Client: The target is a histidine kinase from a Caldilineaceae bacterium: MSADVTCAASGLSVPLLFALKLDVDDFQREWSRCNLLANYAGEYIAYQYTQRERAENLISTITNEFLEAVIAVAPSGTWLSLRYQQIAGDLSIEAEHDVSANIRTVYLNFLNALKREESRQHYFELLVAEEPAATKFNQLGLMMLMHDFNVQFITEFSAEGGRLKIQLLTQIEALIT

The starting minibinder is: LEGALKTLLLILGPNSEYVIVVDKRSPAYREFVEELERDPRLDVTIEENEEIIVAHIKFKPSQ

The two are predicted to dock like this:
């Protein structure tokens, strides 16, 4: 069921905007594809907003940071499922993917810690550090999304399947105003 | 949506899949679906009801 992008019109929820099933290898071979997908998402979704250009730029920025973080922890040879939805005034971006076994525990612990109140102080400490922290994945990008763009993350990891579902929620209109 | 088809073709791989949901009242999105249907590289399957169109897009098999 993971990575299933198929929807029947009679059963489809109106909130879905679009969904993609993507080969992680394509993005790991050419990281610029993250920016291309981000620009596409921005252009496609911005038609939903009165301030189209501002919405496009915000959605593109958010998508690019999110995709870079997701691709960085996904193993080669696996699929990424990506879903964009409009839910009660929120833009929802949901990714479902495998997580590389060698970083899985550290990454999941980071995601849990990211949602705690102390993460804002940690974010500020990383921003002012003279030496960038060496990390196995994009900590700064995810923290920026949460603390600068007021993004919420909802995560669910299936230990049996080894798949992470990570959902990003944001109110684009609030960021514009 | 100018340029969106070109960008989409660059990000999709041969085994990738794409699904969009279009409100039938939106001319820009409906026109985009028609552009997708005209592309000879794409296999587009349409499902619809009174309010929406669901388009399933993938590359045609290389044959």
């Amino acid at each position: 069921m993971s990575a299933d992008v198929t929807c029947a019109a009679s059963g489809l929820s109106v909130p879905l905007l679009f969904a993609l099933k993507l080969d992680v290898d394509d993005f790991q071979r050419e990281w610029s594809r993250c920016n291309l997908l981000a620009n596409y998402a921005g252009e496609y979704i911005a038609y939903q907003y009165t301030q189209r250009e501002r919405a496009e730029n915000l959605i593109s920025t958010i998508t690019n940071e999110f995709l870079e973080a997701v691709i960085a922890v996904a193993p080669s040879g696996t699929w990424l499922s990506l879903r964009y939805q409009q839910i009660a005034g929120d833009l929802s971006i949901e990714a479902e993917h495998d997580v590389s076994a060698n970083i899985r525990t550290v990454y999941l612990n980071f995601l849990n810690a990211l949602k705690r109140e102390e993460s804002r102080q940690h974010y500020f400490e990383l921003l002012v550090a003279e030496e960038p922290a060496a990390t196995k994945f994009n900590q700064l990008g995810l923290m920026m999304l949460m603390h600068d763009f007021n993004v919420q993350f909802i995560t669910e990891f299936s230990a049996e399947g080894g798949r992470l579902k990570i959902q990003l929620l944001t109110q684009i209109e609030a960021l514009i105003t | 949506l100018e340029g969106a088809l070109k960008t989409l073709l660059l990000i999709l791989g041969p085994n990738s899949e794409y699904v969009i949901v279009v409100d039938k009242r939106s001319p820009a999105y409906r026109e985009f679906v028609e552009e997708l249907e005209r592309d000879p590289r794409l296999d587009v399957t349409i499902e619809e009801n009174e309010e929406i169109i669901v388009a399933h897009i993938k590359f045609k098999p290389s044959q």

Consultant: All the structures and binding outcomes here are predicted, and none is measured.

Client: What does L8Y/Y29I do to the binder?

Consultant: It is predicted to bind far worse, with no reliable pose. In the starting design, our reference, Leu8 rests against target Tyr40, while Tyr29 touches target Tyr44 and Tyr47 and hydrogen-bonds to the Tyr44 backbone. Crowding at position 8 or losing that bond could be responsible.

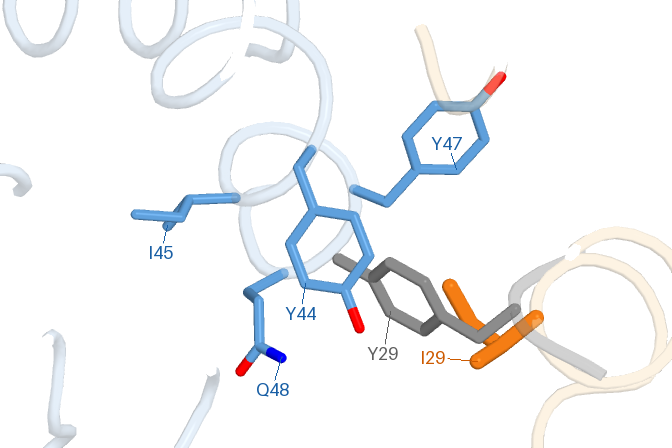
Y29I overlaid on the reference pose near target Tyr44 and Tyr47, with the old side chain gray, the new one orange and target residues blue. Throughout, dashed lines are the polar contacts of just the one model drawn; the text follows the consensus of the predictions, so the two can differ.

Client: And E2S/I11L/V22S?

Consultant: This mutant comes out behind in the prediction. Binder Leu11 keeps isoleucine's contacts with target Leu36, Leu37 and Tyr40. Ser2 loses a backbone hydrogen bond to target Glu43, but binder Ala4 gains one, so the contacts offer no clear cause.

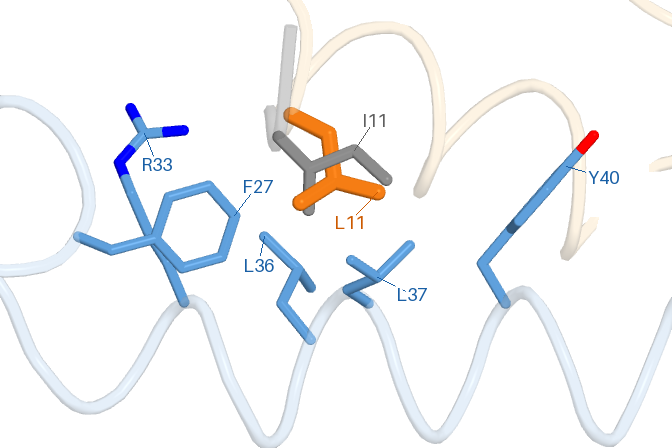
I11L beside target Leu36, Leu37 and Tyr40.

Client: What about A4S/L8I/L10F, in the first helix?

Consultant: These mutations are expected to reduce affinity. Binder Ile8 reaches target Leu37 as well as Tyr40, but Ser4 only grazes Tyr40. The pose shifts and binder Tyr29 loses its hydrogen bond, suggesting that this helix's fit affects distant contacts.

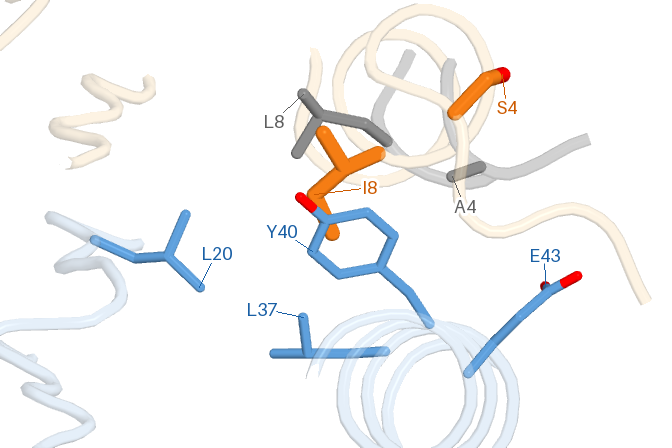
L8I and A4S near target Leu37, Tyr40 and Glu43.

Client: How does L10F/E17R/E47D fare?

Consultant: Predicted binding is about the same. Binder Arg17 gives up packing against target Val5 and Lys21 but keeps the backbone hydrogen bond with Lys21. Pairing between strands uses main-chain atoms, which may explain the tolerance.

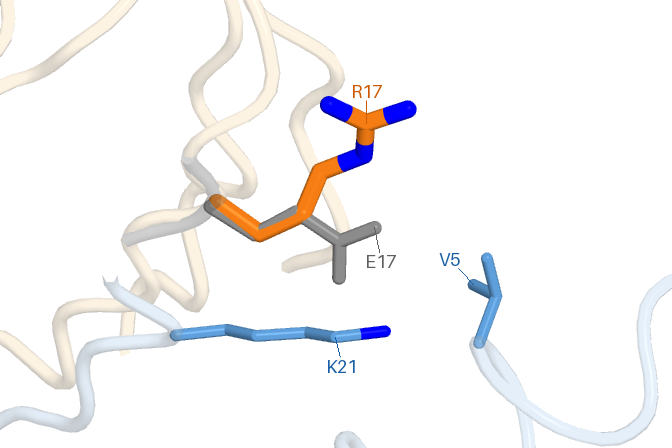
E17R beside target Val5 and Lys21.

Client: What happens with I20T/Y29K?

Consultant: It is predicted to bind better and becomes the reference. Binder Ile20 packs against target Phe18 and Tyr44; threonine, also branched but carrying a hydroxyl, hydrogen-bonds to Tyr44. Binder Lys29 loses contact with target Tyr47 but preserves the packing and backbone bond at Tyr44. Polar partners seem to suit that tyrosine, though the mutations' shares are unresolved.

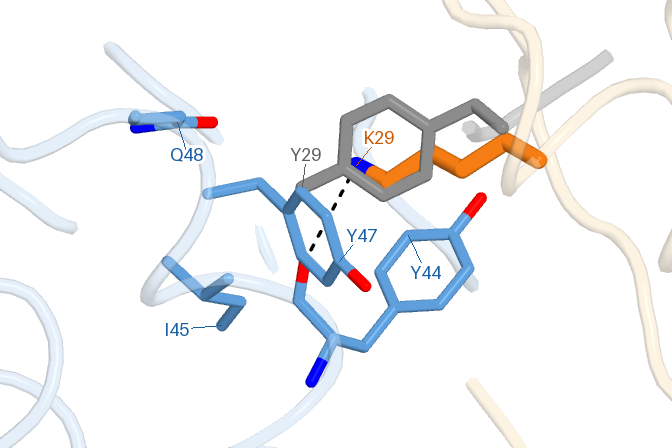
Y29K beside target Tyr44 and Tyr47.

Client: And E17R/Y18Q on that reference?

Consultant: The prediction puts it far behind, without a dependable pose. E17R is tolerated in an earlier mutant, so suspicion falls on Y18Q. Binder Tyr18 packs against target Phe18, Leu20 and Tyr40 and hydrogen-bonds to Tyr40. Glutamine can form hydrogen bonds but lacks the broad ring.

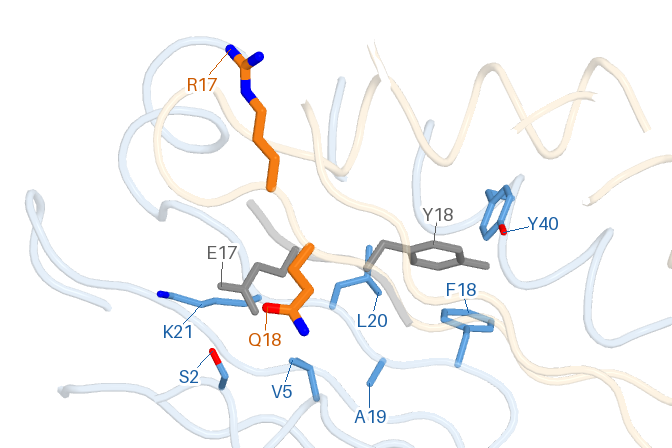
Y18Q and E17R overlaid on the reference pose near target Phe18, Leu20, Lys21 and Tyr40.

Client: What does T7N/L10A/S16D give?

Consultant: It is predicted to bind worse. Binder position 7 trades target Leu36 for Tyr40, and Ala10 stops packing on Leu36. Binder Asp16 touches target Leu22 and hydrogen-bonds to the Asp23 backbone, but sits near target Asp26, where repulsion may outweigh those gains.

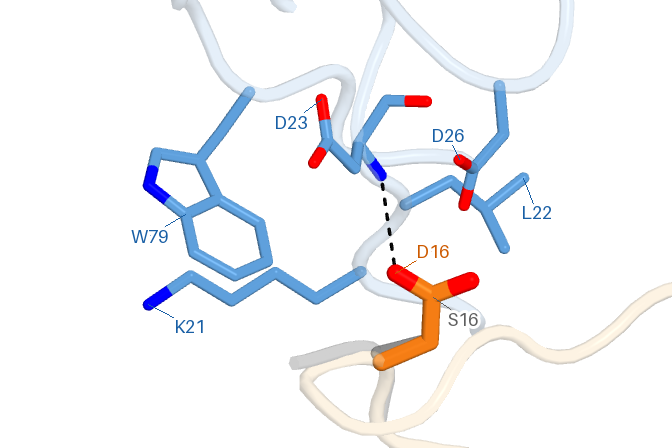
S16D near target Leu22, Asp23 and Asp26.

Client: How about E17Q/N49M?

Consultant: Expected affinity is essentially unchanged. Binder Gln17 keeps its packing and backbone bond with target Lys21, so the negative charge looks dispensable. Met49 loses asparagine's hydrogen bond to the target Ala9 backbone at no evident cost.

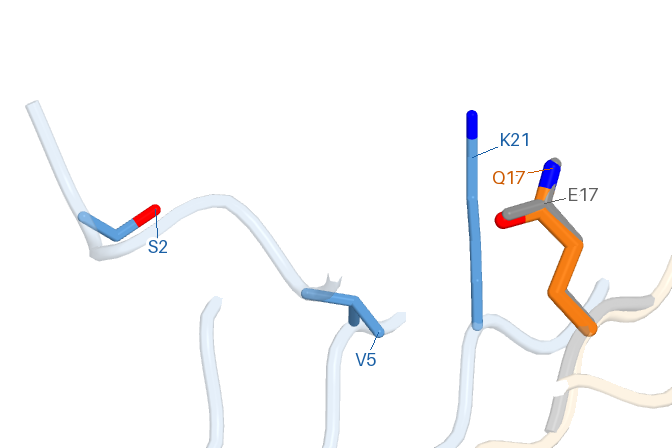
E17Q beside target Val5 and Lys21.

Client: And L1I/L10I?

Consultant: This pair comes out behind in the prediction. Binder Leu1 spans target Glu43, Tyr44 and Tyr47, whereas Ile1 holds only Tyr47. Ile10 merely brushes target Leu36, and binder Ile11 loses target Tyr40. Branching nearer the backbone may fit this surface less well.

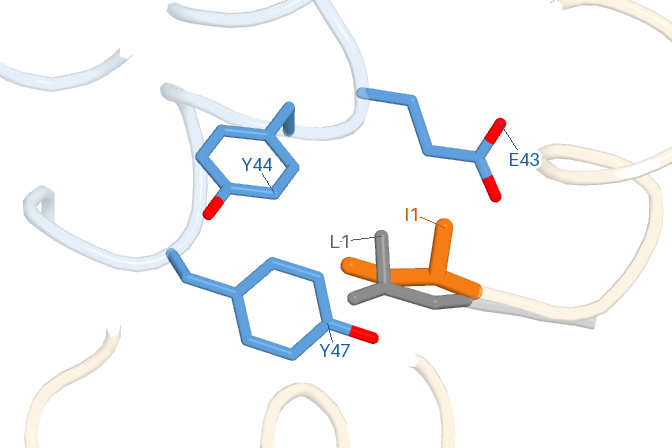
L1I near target Glu43, Tyr44 and Tyr47.

Client: What comes of L8K/F32A/E51R?

Consultant: It is expected to reduce affinity sharply, and no credible pose emerges. Lys8 puts a charge where leucine meets target Tyr40. Binder Phe32 hardly touches the target in this reference, but alanine there might hollow out the binder's core. Position 51 has no stable contact to lose.

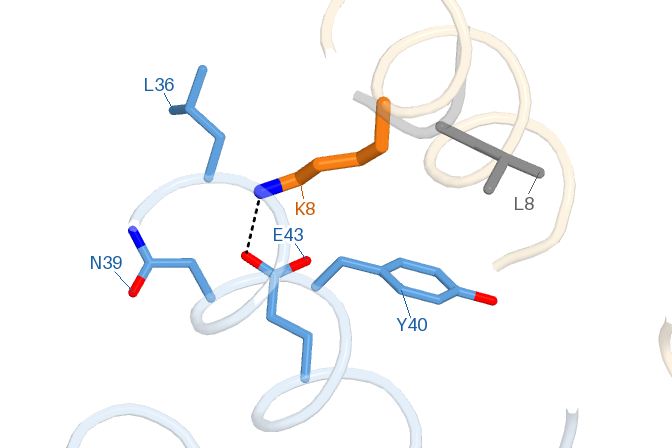
L8K near target Leu36, Tyr40 and Glu43.

Client: What about I11M/K29M?

Consultant: The mutant is predicted to bind worse. Binder Met11 retains target Leu36, Leu37 and Tyr40, but Met29 has no side-chain amine and loses the bond to the target Tyr44 backbone. That loss may contribute, as may a shifted pose that takes binder Leu1 off target Tyr47.

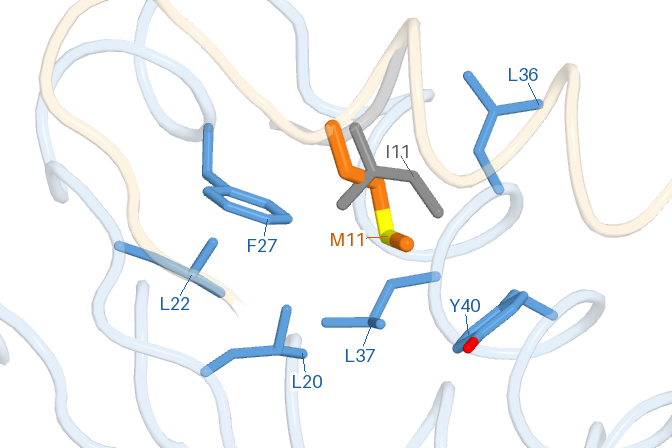
I11M near target Leu36, Leu37 and Tyr40.

Client: And Y18D/V21L/E48Q?

Consultant: It falls far behind in the prediction, with no trustworthy pose. Asp18 replaces the binder's ring with a charge beside hydrophobic target Phe18 and Leu20. Binder Val21 packs on target Leu16 and pairs with the Leu17 backbone, an arrangement a larger residue could also disturb.

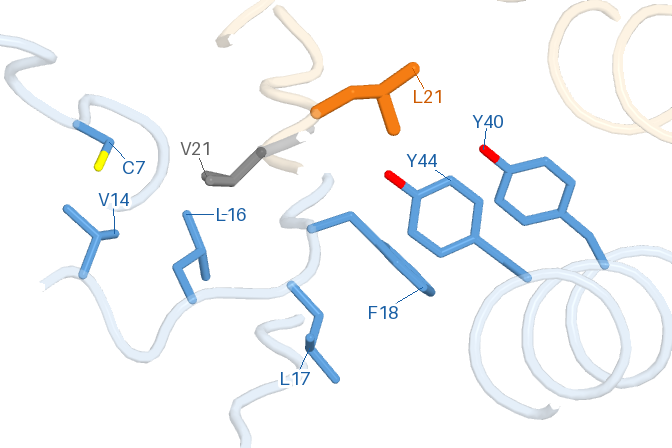
V21L overlaid on the reference pose near target Leu16, Leu17 and Tyr44.

Client: How does L1Y/I11Y/E17S do?

Consultant: Predicted binding is much worse, and the pose is uncertain. Tyrosine may be too bulky where binder Ile11 meets target Leu36 and Leu37, or where Leu1 meets target Tyr44 and Tyr47. E17S seems a less likely cause, given that position's tolerance elsewhere.

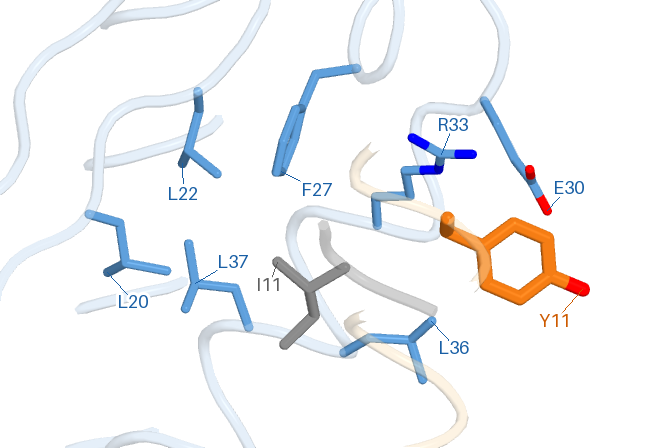
I11Y overlaid on the reference pose near target Phe27, Leu36 and Leu37.

Client: What does T7N/L10A/N15R do?

Consultant: It is expected to enhance affinity greatly and becomes the reference. Binder Asn15 has no stable contact, whereas Arg15 forms a salt bridge with target Asp23 and lies against Trp79. Binder Asn7 touches target Leu36 and Tyr40, and Ala4 gains target Glu43. Since T7N/L10A comes out behind with S16D, the difference points to this loop, where positive charge probably suits the acidic target patch.

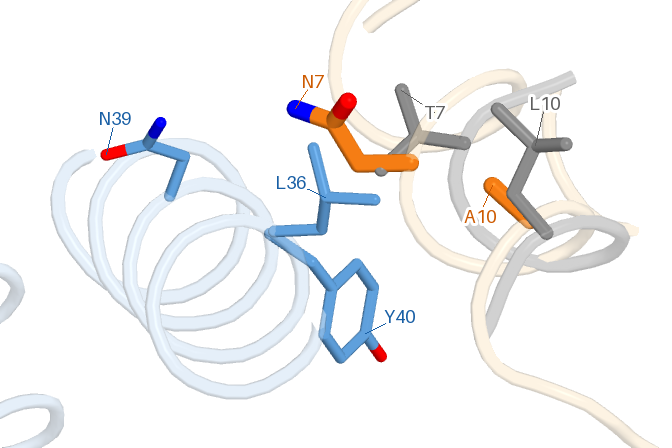
T7N and L10A near target Leu36, Asn39 and Tyr40.

Client: And R15F/F32Q/I52F?

Consultant: It is predicted to bind far worse. Binder Phe15 cannot form the salt bridge, Gln32 loses phenylalanine's packing on target Tyr40 and Tyr44, and Phe52 only skims target Val14, which isoleucine packs against. Binder Leu1 loses its contacts too, so the blame may be shared.

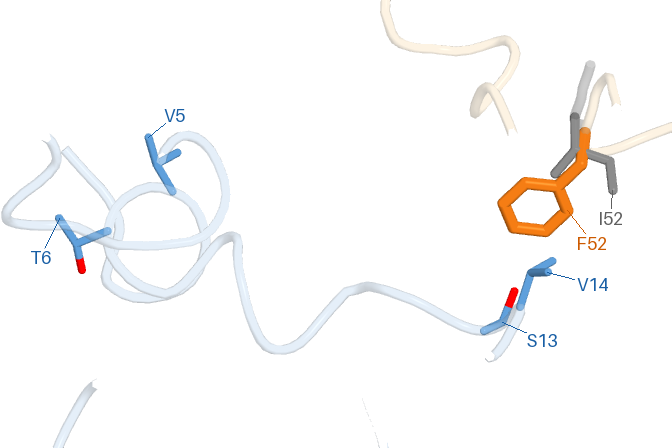
I52F near target Val5 and Val14.

Client: What about N7I/T20I/E51V?

Consultant: The prediction places it far behind. Binder Ile7 keeps target Leu36 and Tyr40, and position 51 stays clear of the target. Ile20 loses threonine's hydrogen bonds to target Tyr44 and the Leu17 backbone, and binder Ala4 loses target Glu43. This supports a role for the Thr20 hydroxyl without isolating it.

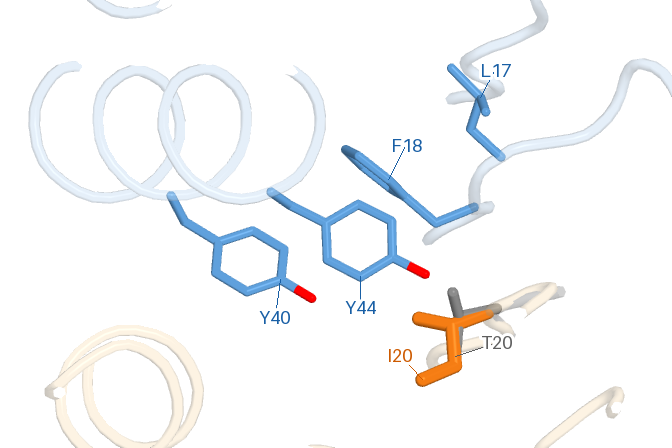
T20I near target Leu17, Phe18 and Tyr44.

Client: Which design is best overall?

Consultant: The one carrying T7N/L10A/N15R/I20T/Y29K, which is predicted to bind far better than the start, with a confidently modelled interface: LEGALKNLLAILGPRSEYVTVVDKRSPAKREFVEELERDPRLDVTIEENEEIIVAHIKFKPSQ

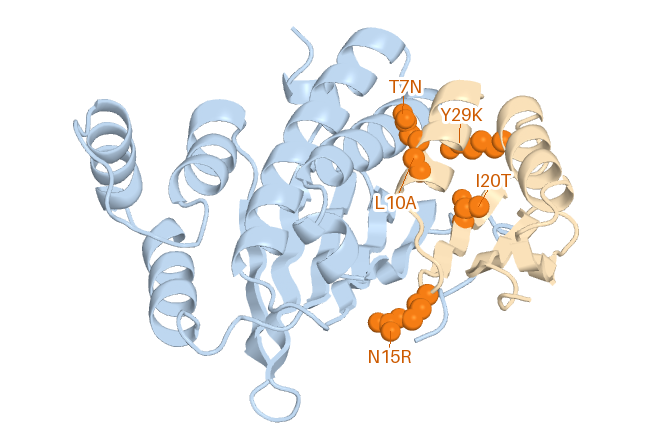
The final complex, with the target pale blue, the binder pale orange and side chains that differ from the start as orange spheres.

Client: So what does this target want from a binder?

Consultant: The predictions favor a strand whose positions 17, 19 and 21 pair with the backbone of target Lys21, Ala19 and Leu17. That strand does best with aromatic Tyr18 against target Phe18, Leu20 and Tyr40, and small, polar Thr20 at target Tyr44. Along the target helix, they favor the binder's aliphatic Leu1, Leu8 and Ile11, small Ala4, aromatic Phe32, and a hydrogen-bond donor such as Lys29 at the Tyr44 backbone. Binder Arg15 complements target Asp23 and Trp79, while position 17 accepts varied side chains.

They disfavor an acid near target Asp26, loss of the binder's rings at 18 or 32, charge at 8, and bulky rings at 1, 8 or 11. Each of those warnings is an inference from mutants with several changes.